Designing a nanobody against Azotobacter MoaD

The target was MoaD from the Azotobacter group, a small sulfur-carrier protein of molybdopterin biosynthesis.

Target sequence: MPTLFVPAPFRKSVEDLSRLEVGAGSVSALLREVDTRYPGFNAQLHGPDGSVKKYIRIFVNGKDIKALDGMETALDTRDEVFIVSAMAGG

The binder was a nanobody of 114 residues, which began as: QVQLQESGGGLVQAGGSLRLSCAASGSSTDFIQAGWYRQAPGKQREFVAISVAGYLLYAGSVKGRFTISRDNAKNTVYLQMNSLEPEDTAVYYCNVEDPRDGYWGQGTQVTVSA

Modelled complex:
Amino acid sequence: MPTLFVPAPFRKSVEDLSRLEVGAGSVSALLREVDTRYPGFNAQLHGPDGSVKKYIRIFVNGKDIKALDGMETALDTRDEVFIVSAMAGG
Amino acid sequence: QVQLQESGGGLVQAGGSLRLSCAASGSSTDFIQAGWYRQAPGKQREFVAISVAGYLLYAGSVKGRFTISRDNAKNTVYLQMNSLEPEDTAVYYCNVEDPRDGYWGQGTQVTVSA
């Protein structure tokens, strides 16, 4: 299963875990599965208009998804997904 | 508790280079992530570079010019900044994370003059 690495500000919403194994075929599907497992997770990533917050970046295997297929970036079983947040959060 | 001390900031002309250092000390130094962020006056803090799980992640605006590295024996994180531009002017913050928490330094000023 792909591995999601969760930055410190978001860990409280996922039982204080720094990483999760999440079965999904794309970045968007991965985020949806995490939100199903931990309701409210995706709300932290999105602003009031439904777009991803400008201080959040998502990487797959060290590459920004903006340089890939964005939210539809395909994931394989060994892929590593990183959420990066510039907010110091609590 | 973890304390972070940044150093290496200063004033430099455009095209110049600086190397920032962030020394970590305290009761725990088992960091799973280390990185640099920056905040210009009146701007939101932004991601610059992160070292995590064997990957080096860079903001697009600094990729190819900045290099993050770590010396785990010294508990120190570095940011080598080459080809500096006036737009790189900001306070640079060191950040590290262990599995439970994130820790921040107080910041070091970098000023790039035209």

The site on the target included the hydrophobic strand residues Phe5, Phe59, Phe82 and Val84, the polar Asn61 and Glu80, and a loop and helix stretch from Pro7 to Arg11. The starting binder met it with framework residues and two of its three variable loops, CDR2 and CDR3. Residues are numbered sequentially along each chain, not by an antibody scheme. All structures and outcomes here were computed, so experiments might show something different. Each trial was compared with the parent, the best design up to that point.

Trial 1 made E97D in CDR3. The binder's Glu97 lay against target Ala8, hydrogen-bonded to its backbone and formed a salt bridge with Arg11. Predicted affinity was neither raised nor lowered, and the parent stayed. Asp97 kept all these contacts, so the shorter acid apparently still reached. Elsewhere, binder Tyr37 gained a backbone bond at target Ser85, while binder Pro99 lost its bond to Arg11.

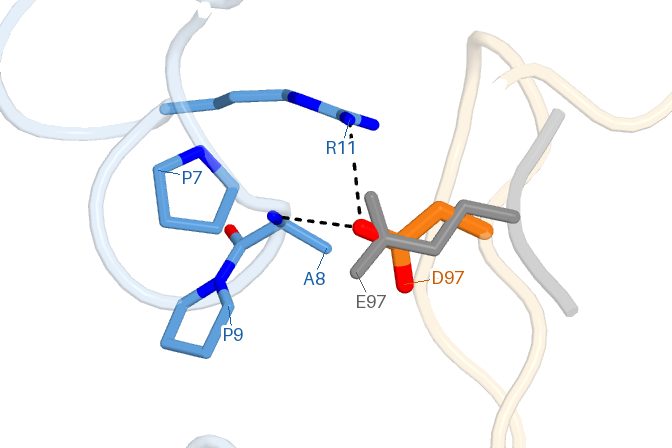
E97D is shown with the old side chain gray, the new one orange, and target Pro7, Ala8, Pro9 and Arg11 blue. Here and below, any dashes link polar atoms that lie close in one sampled model; a bond that most other predictions lack is treated as absent in the text.

Trial 2 combined Y55R, L56A and R100A. In CDR2, the binder's Tyr55 rested on target Asn61, Gly62, Glu80 and Phe82 and hydrogen-bonded to Glu80. Its neighbor Leu56 only grazed target Gly62, as Arg100 in CDR3 did Arg11. Per the model, the set probably enhanced recognition of the target, and it became the parent. Arg55 formed a salt bridge with Glu80, bonded to the Asn61 backbone and still lay against Asn61 and Phe82. The alanines made little contact, and binder Glu97 now also met target Pro7. The new charge pair was a plausible cause, though no trial isolated it.

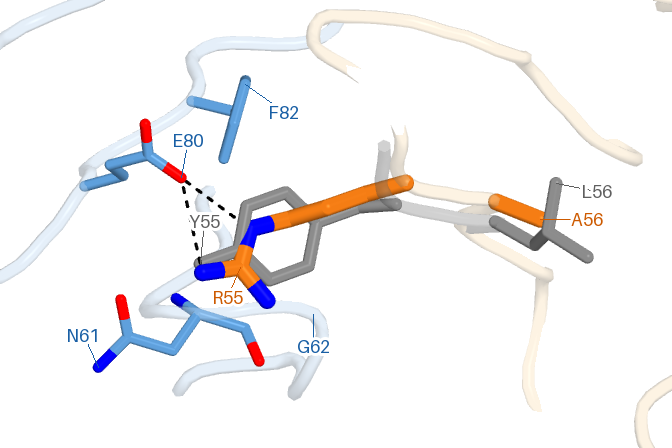
Y55R and L56A are shown with target Asn61, Gly62, Glu80 and Phe82.

Trial 3 joined D30G, I32D and E97L. In the binder's CDR1, Asp30 had no lasting contact and Ile32 brushed target Arg11 and Ser18, while Glu97 in CDR3 held Pro7, Ala8 and Arg11. The prediction read as a large loss in affinity, and the parent was kept. The binder shifted, with Asp32 taking up Ala8 and the Arg11 salt bridge, Leu97 lying on target Pro9, and Arg55 leaving Asn61. An acid moved to another loop may have drawn the binder out of register.

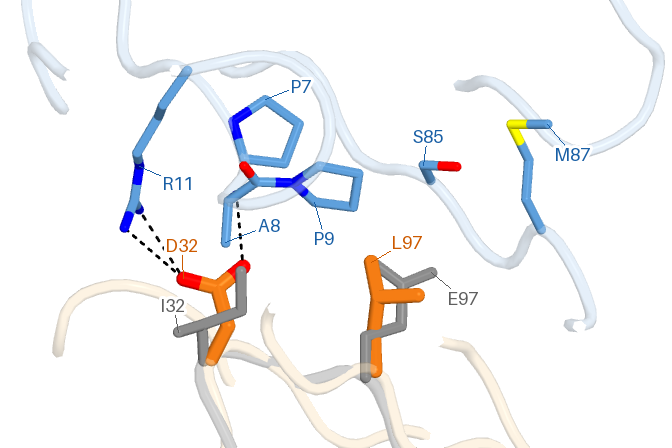
E97L and I32D are shown near target Ala8, Pro9 and Arg11, with the old binder laid onto the new pose.

Trial 4 made I50W, D98P and P99Y. The binder's Ile50 in CDR2 sat against target Val84, and its Asp98 and Pro99 in CDR3 bonded through their backbones to Arg11. The combination was predicted to be a severe setback and was dropped. The binder could not be placed reliably, leaving no contacts to read. Tryptophan may have crowded Val84, or moving the proline may have reshaped CDR3.

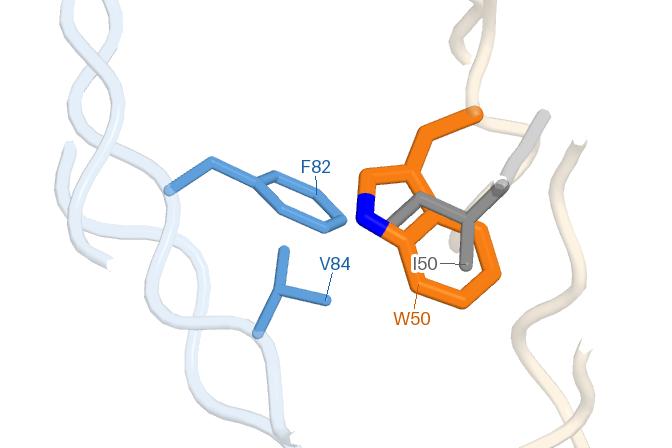
I50W is shown with target Phe82 and Val84.

Trial 5 made Q33R in CDR1, where the binder's glutamine had no persistent contact with the target. Against the parent, this was predicted to give a better binder, and it was carried forward. Arg33 lay against target Pro7 and hydrogen-bonded to the backbones of Phe5 and Ile83. Arginine is long and rich in hydrogen-bond donors, so it probably reached carbonyls that glutamine could not. That seemed to outweigh the nearby positive charge of target Arg11.

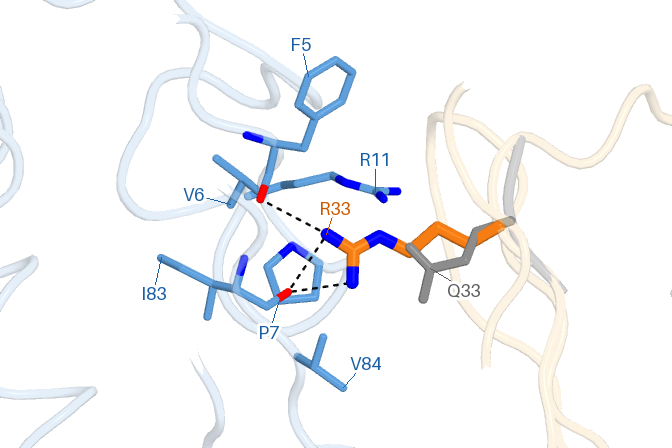
Q33R is shown with target Phe5, Pro7, Arg11 and Ile83.

Trial 6 paired Y58M in CDR2 with A100Q. The binder's Tyr58 only skimmed target Phe59, and its Ala100 skimmed Arg11. With these mutations, engagement was expected to be preserved, and the parent stood. The new side chains touched the same residues just as lightly, suggesting that both sat at the margin of the interface.

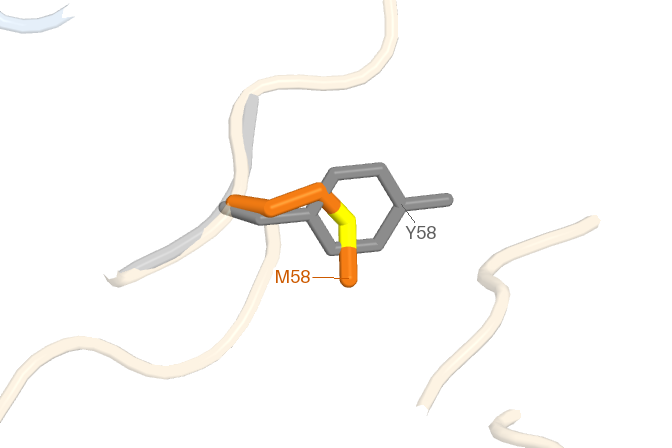
Y58M is shown with no target residue close enough to draw.

Trial 7 made I50L and A100R, the latter restoring the original arginine. The binder's Ile50 had rested on target Val84, and its Ala100 had hardly reached Arg11. Predicted affinity was raised, and this design became the parent. Leu50 touched Val84 only lightly, Arg100 brushed Ala8 and Arg11, and framework Phe47 gained contact with target Arg57. These contacts did not clearly explain the gain, and neither mutation could be credited alone.

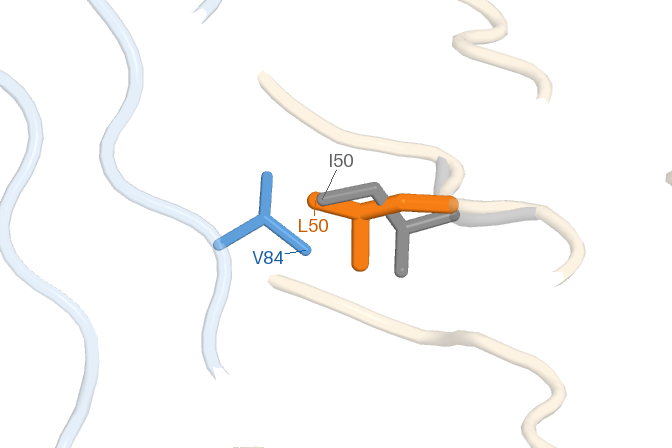
I50L is shown with target Val84.

Trial 8 made I32W, where the binder's isoleucine grazed target Arg11 and Ser18. Per the model, this probably impaired recognition severely, and it was not kept. Trp32 pressed against target Phe5, Arg11 and Ser18, and binder Arg33 no longer sat close to Arg11. Both changes looked favorable, so the contacts did not explain the loss. The bulky ring may have been hard to accommodate.

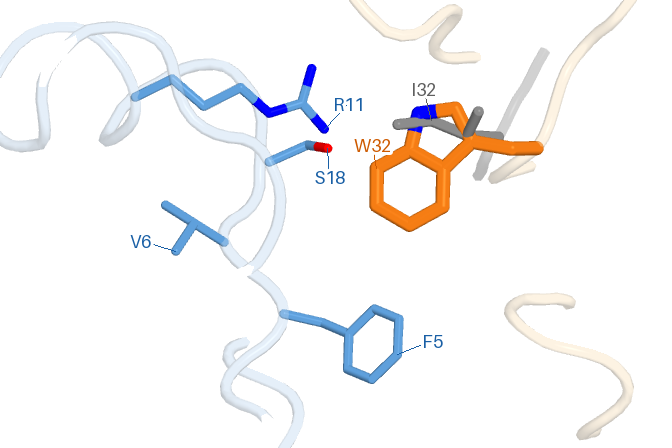
I32W is shown with target Phe5, Val6, Arg11 and Ser18.

Trial 9 made L57W in CDR2. The binder's Leu57 nestled against target Phe59, Gly62 and Phe82. The prediction pointed to a large loss in affinity, so the parent remained. No trustworthy arrangement of the complex emerged. The space beside the two target phenylalanines probably suited leucine but was too tight for an indole ring.

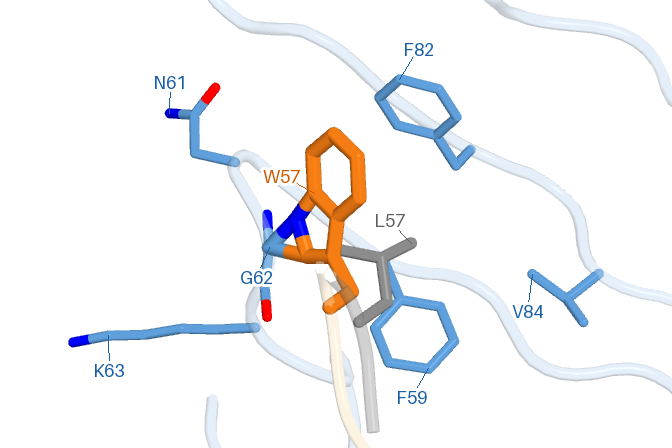
L57W is shown with target Phe59, Gly62, Phe82 and Val84.

Trial 10 made P99N. The binder's Pro99 hydrogen-bonded to target Arg11 through its backbone. The mutation was predicted to be a wash and was not adopted. Asn99 made the same bond, as might be expected when the main chain, which both residues share, supplies the contact.

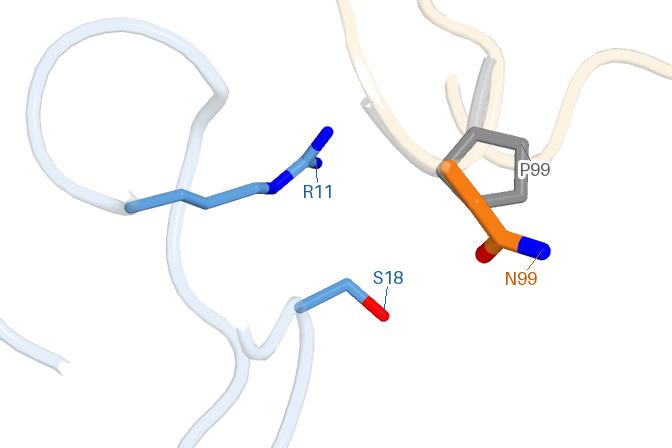
P99N is shown with target Arg11 and Ser18.

Trial 11 combined I32T, E97A and D101N. The binder's Glu97 met target Pro7, bonded to Ala8 and paired with Arg11. Its Ile32 lightly touched Arg11 and Ser18, and its Asp101 in CDR3 lightly touched Ala8 and Arg11. The set was predicted to leave a far poorer binder and was discarded. No dependable pose was found. Removing two acids near Arg11, including its salt-bridge partner, was a likely cause, though the share of each mutation was unknown.

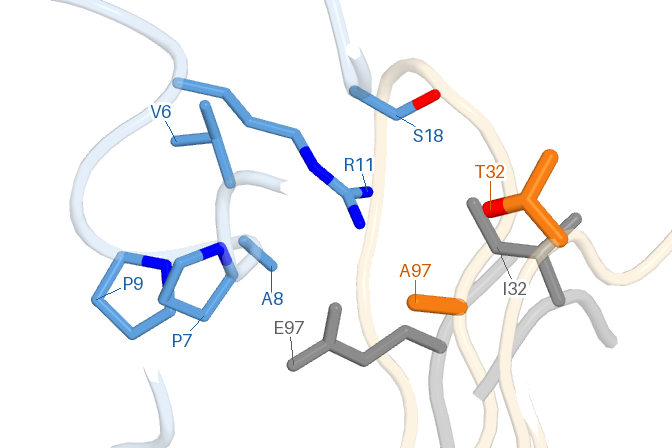
E97A and I32T are shown with target Pro7, Ala8, Arg11 and Ser18.

Trial 12 made D101Q, where the binder's aspartate skimmed target Ala8 and Arg11. Modelled engagement was preserved, and the parent was unchanged. Gln101 made the same faint contacts. This charge thus seemed dispensable, which pointed toward E97A or I32T as the trouble in the previous trial.

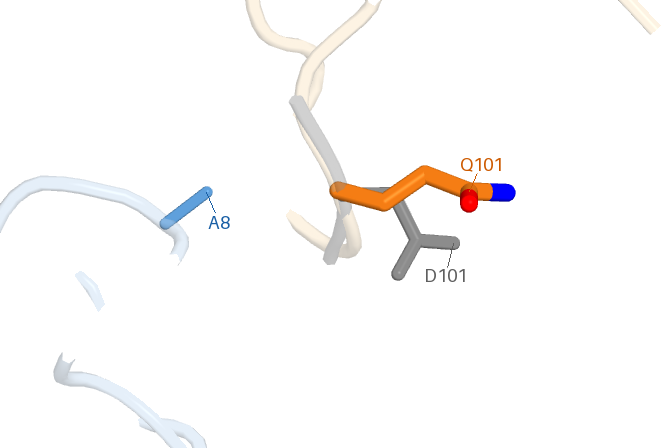
D101Q is shown with target Ala8.

Trial 13 made A53M, R55I and R100K. The binder's Ala53 in CDR2 sat against target Phe5 and Phe82, its Arg55 engaged Asn61, Glu80 and Phe82, and its Arg100 brushed Ala8 and Arg11. Predicted affinity was sharply lowered, and the parent was retained. The binder's position was too uncertain to assign contacts. Isoleucine could not pair with Glu80, and methionine may have overfilled the space that alanine occupied.

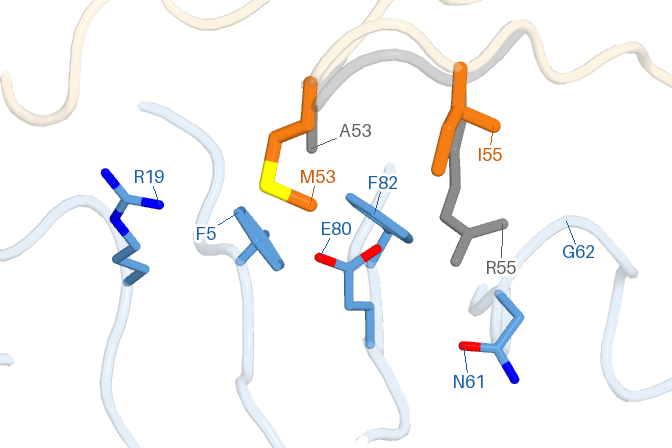
R55I and A53M are shown near target Phe5, Asn61, Glu80 and Phe82, with the variant laid onto the earlier design's pose.

Trial 14 brought together V52Q, L57G and D98E. The binder's Val52 in CDR2 touched target Phe82, its Leu57 covered Phe59, Gly62 and Phe82, and its Asp98 backbone bonded to Arg11. Per the model, recognition was probably badly impaired, and the set was rejected. The complex had no reliable structure. Removing the leucine side chain and making position 52 polar plausibly stripped the hydrophobic cover from the target's aromatic patch.

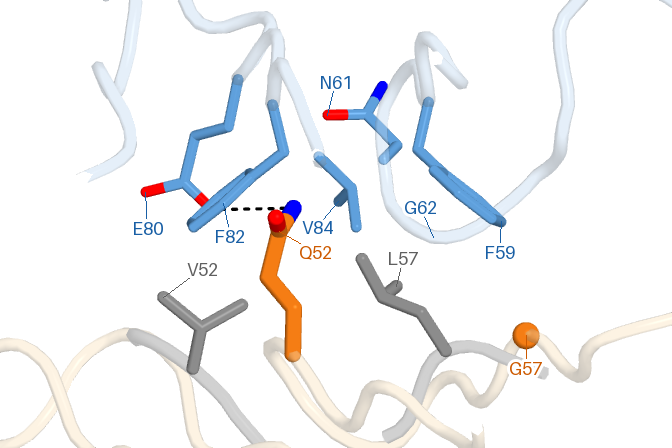
L57G and V52Q are shown with target Phe59, Gly62, Glu80 and Phe82.

Trial 15 made L50F, L57S and P99Y. The binder's Leu50 grazed target Val84, its Leu57 lay on Phe59, Gly62 and Phe82, and its Pro99 backbone bonded to Arg11. The computed result was a large loss in affinity, and the parent stayed. Phe50 reached Phe59, Phe82 and Val84, and Tyr99 kept the backbone bond. Ser57 bonded to the Gly62 backbone but gave up Phe82, and binder Phe47 left target Arg57. The added contacts may have been a poor exchange for the fit of leucine at 57.

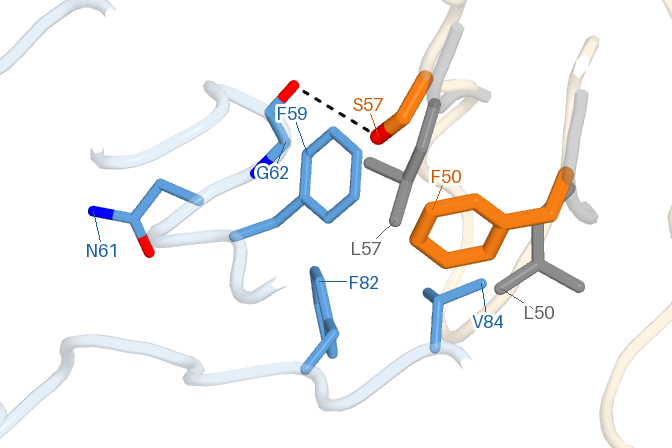
L57S and L50F are shown with target Phe59, Gly62, Phe82 and Val84.

Trial 16 made R33Y. In this parent, the binder's Arg33 lay on target Pro7, near Arg11, and bonded to the Ile83 backbone. The mutation was predicted to be a setback and was left behind. Tyr33 only brushed target Phe5, Val6 and Arg11. Relief from charge repulsion apparently did not repay the lost hydrogen bond and packing.

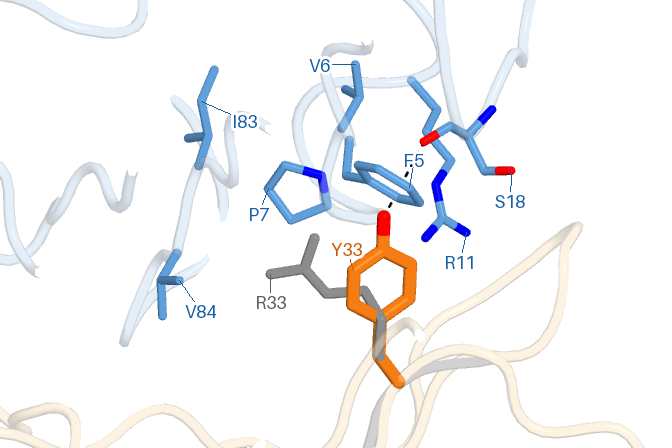
R33Y is shown with target Phe5, Val6, Pro7, Arg11 and Ile83.

Trial 17 combined V52L, R55T and D101E. The binder's Val52 touched target Phe82, its Arg55 held Asn61, Glu80 and Phe82, and its Asp101 skimmed Ala8 and Arg11. Against the parent, this was predicted to be a much poorer binder, and it was dropped. Leu52 and Thr55 both met Phe82, and Glu101 grazed Ala8, but the links to Asn61 and Glu80 were gone. Their loss to a short, uncharged threonine was the likeliest cause, though it was not tested alone.

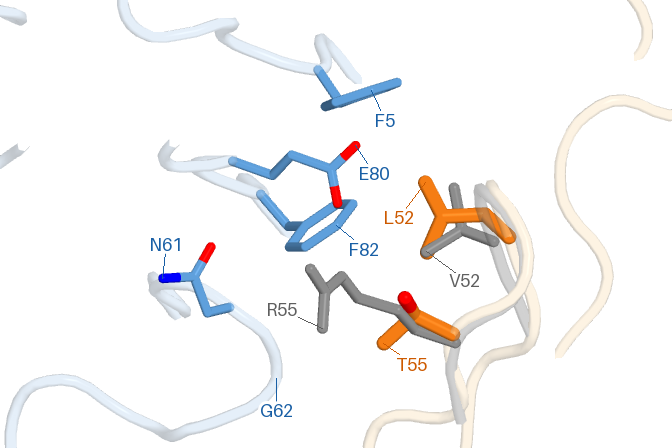
R55T and V52L are shown with target Asn61, Glu80 and Phe82.

Trial 18 made R33L, replacing the binder arginine that touched target Pro7 and bonded to the Ile83 backbone. Engagement was expected to be greatly impaired, and the parent was kept. Leu33 found no lasting contact. Like glutamine and tyrosine, it missed the target backbone, suggesting that the position called for both the reach and the donor groups of arginine.

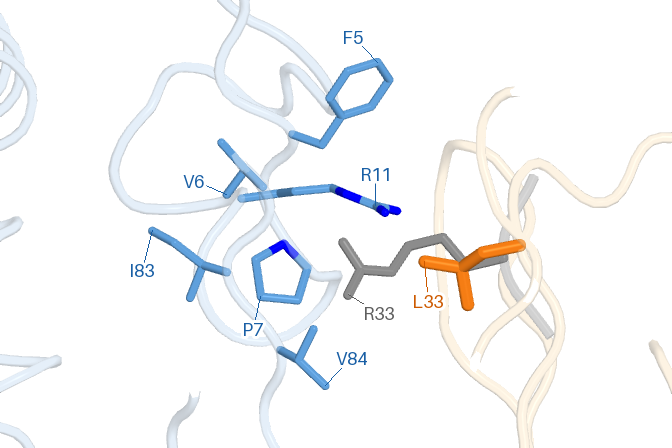
R33L is shown with target Phe5, Pro7, Arg11 and Ile83.

Trial 19 paired L57V with R100L. The binder's Leu57 rested on target Phe59, Gly62 and Phe82, and its Arg100 brushed Ala8 and Arg11. Predicted affinity was greatly lowered, and the pair was not adopted. Val57 touched the same residues as leucine had, and Leu100 grazed target Arg11 and Asp16, so the contacts did not account for the drop. The shorter valine may have fitted less snugly, or leucine may have been ill-suited to position 100.

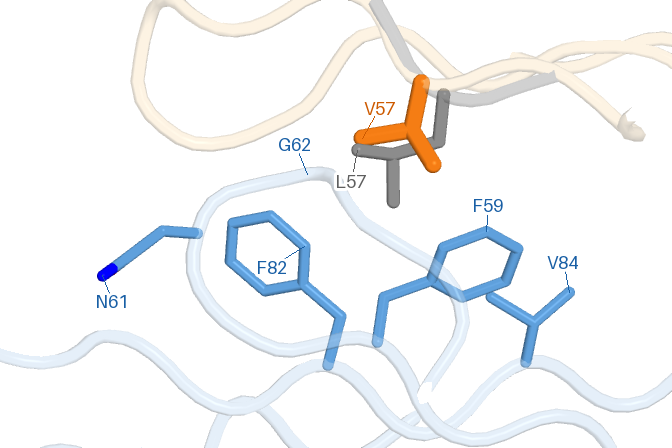
L57V is shown with target Phe59, Gly62 and Phe82.

The best design overall came from trial 7. It carried Q33R, I50L, Y55R and L56A, had a confidently modelled interface, and was predicted to bind far better than the starting nanobody.

Final sequence: QVQLQESGGGLVQAGGSLRLSCAASGSSTDFIRAGWYRQAPGKQREFVALSVAGRALYAGSVKGRFTISRDNAKNTVYLQMNSLEPEDTAVYYCNVEDPRDGYWGQGTQVTVSA

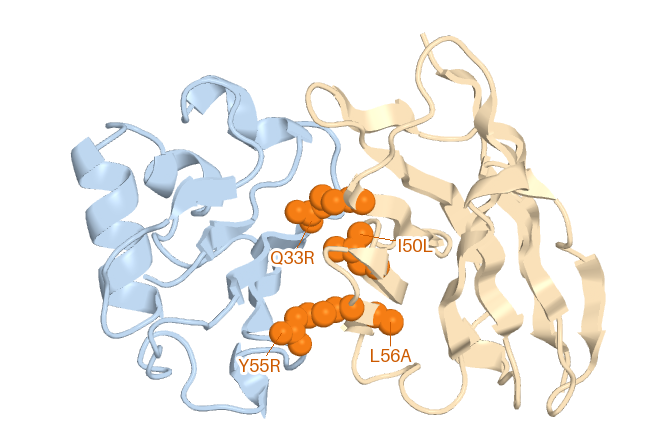
The whole final complex is shown with the target pale blue, the binder pale orange and the side chains that differ from the start as orange spheres.

For this target, the predictions favored a closely fitted hydrophobic center. Binder Phe47, Val52, Ala53 and Leu57 covered target Phe5, Phe59, Phe82 and Val84, while framework Tyr37, Arg45 and Trp104 gathered at target Ala86. Leucine at 57 fared better than every variant that replaced it. Around that center, the predictions favored arginine at binder position 33 to reach the Ile83 backbone, arginine at 55 to meet Glu80 and Asn61, and either acid at 97 to pair with Arg11. The backbone of binder residues 98 and 99 also held Arg11, and positions 58, 99 and 101 tolerated some substitution.

The predictions disfavored tryptophan at binder positions 32 and 57, and tyrosine or leucine at 33. They also went against designs that shrank Leu57, put an aromatic ring at 50, or removed the charge at 55 or 97, although those changes were only seen alongside others. Extra contact alone did not ensure better predicted binding, which seemed to depend more on matching the size and charge of each side chain to its place.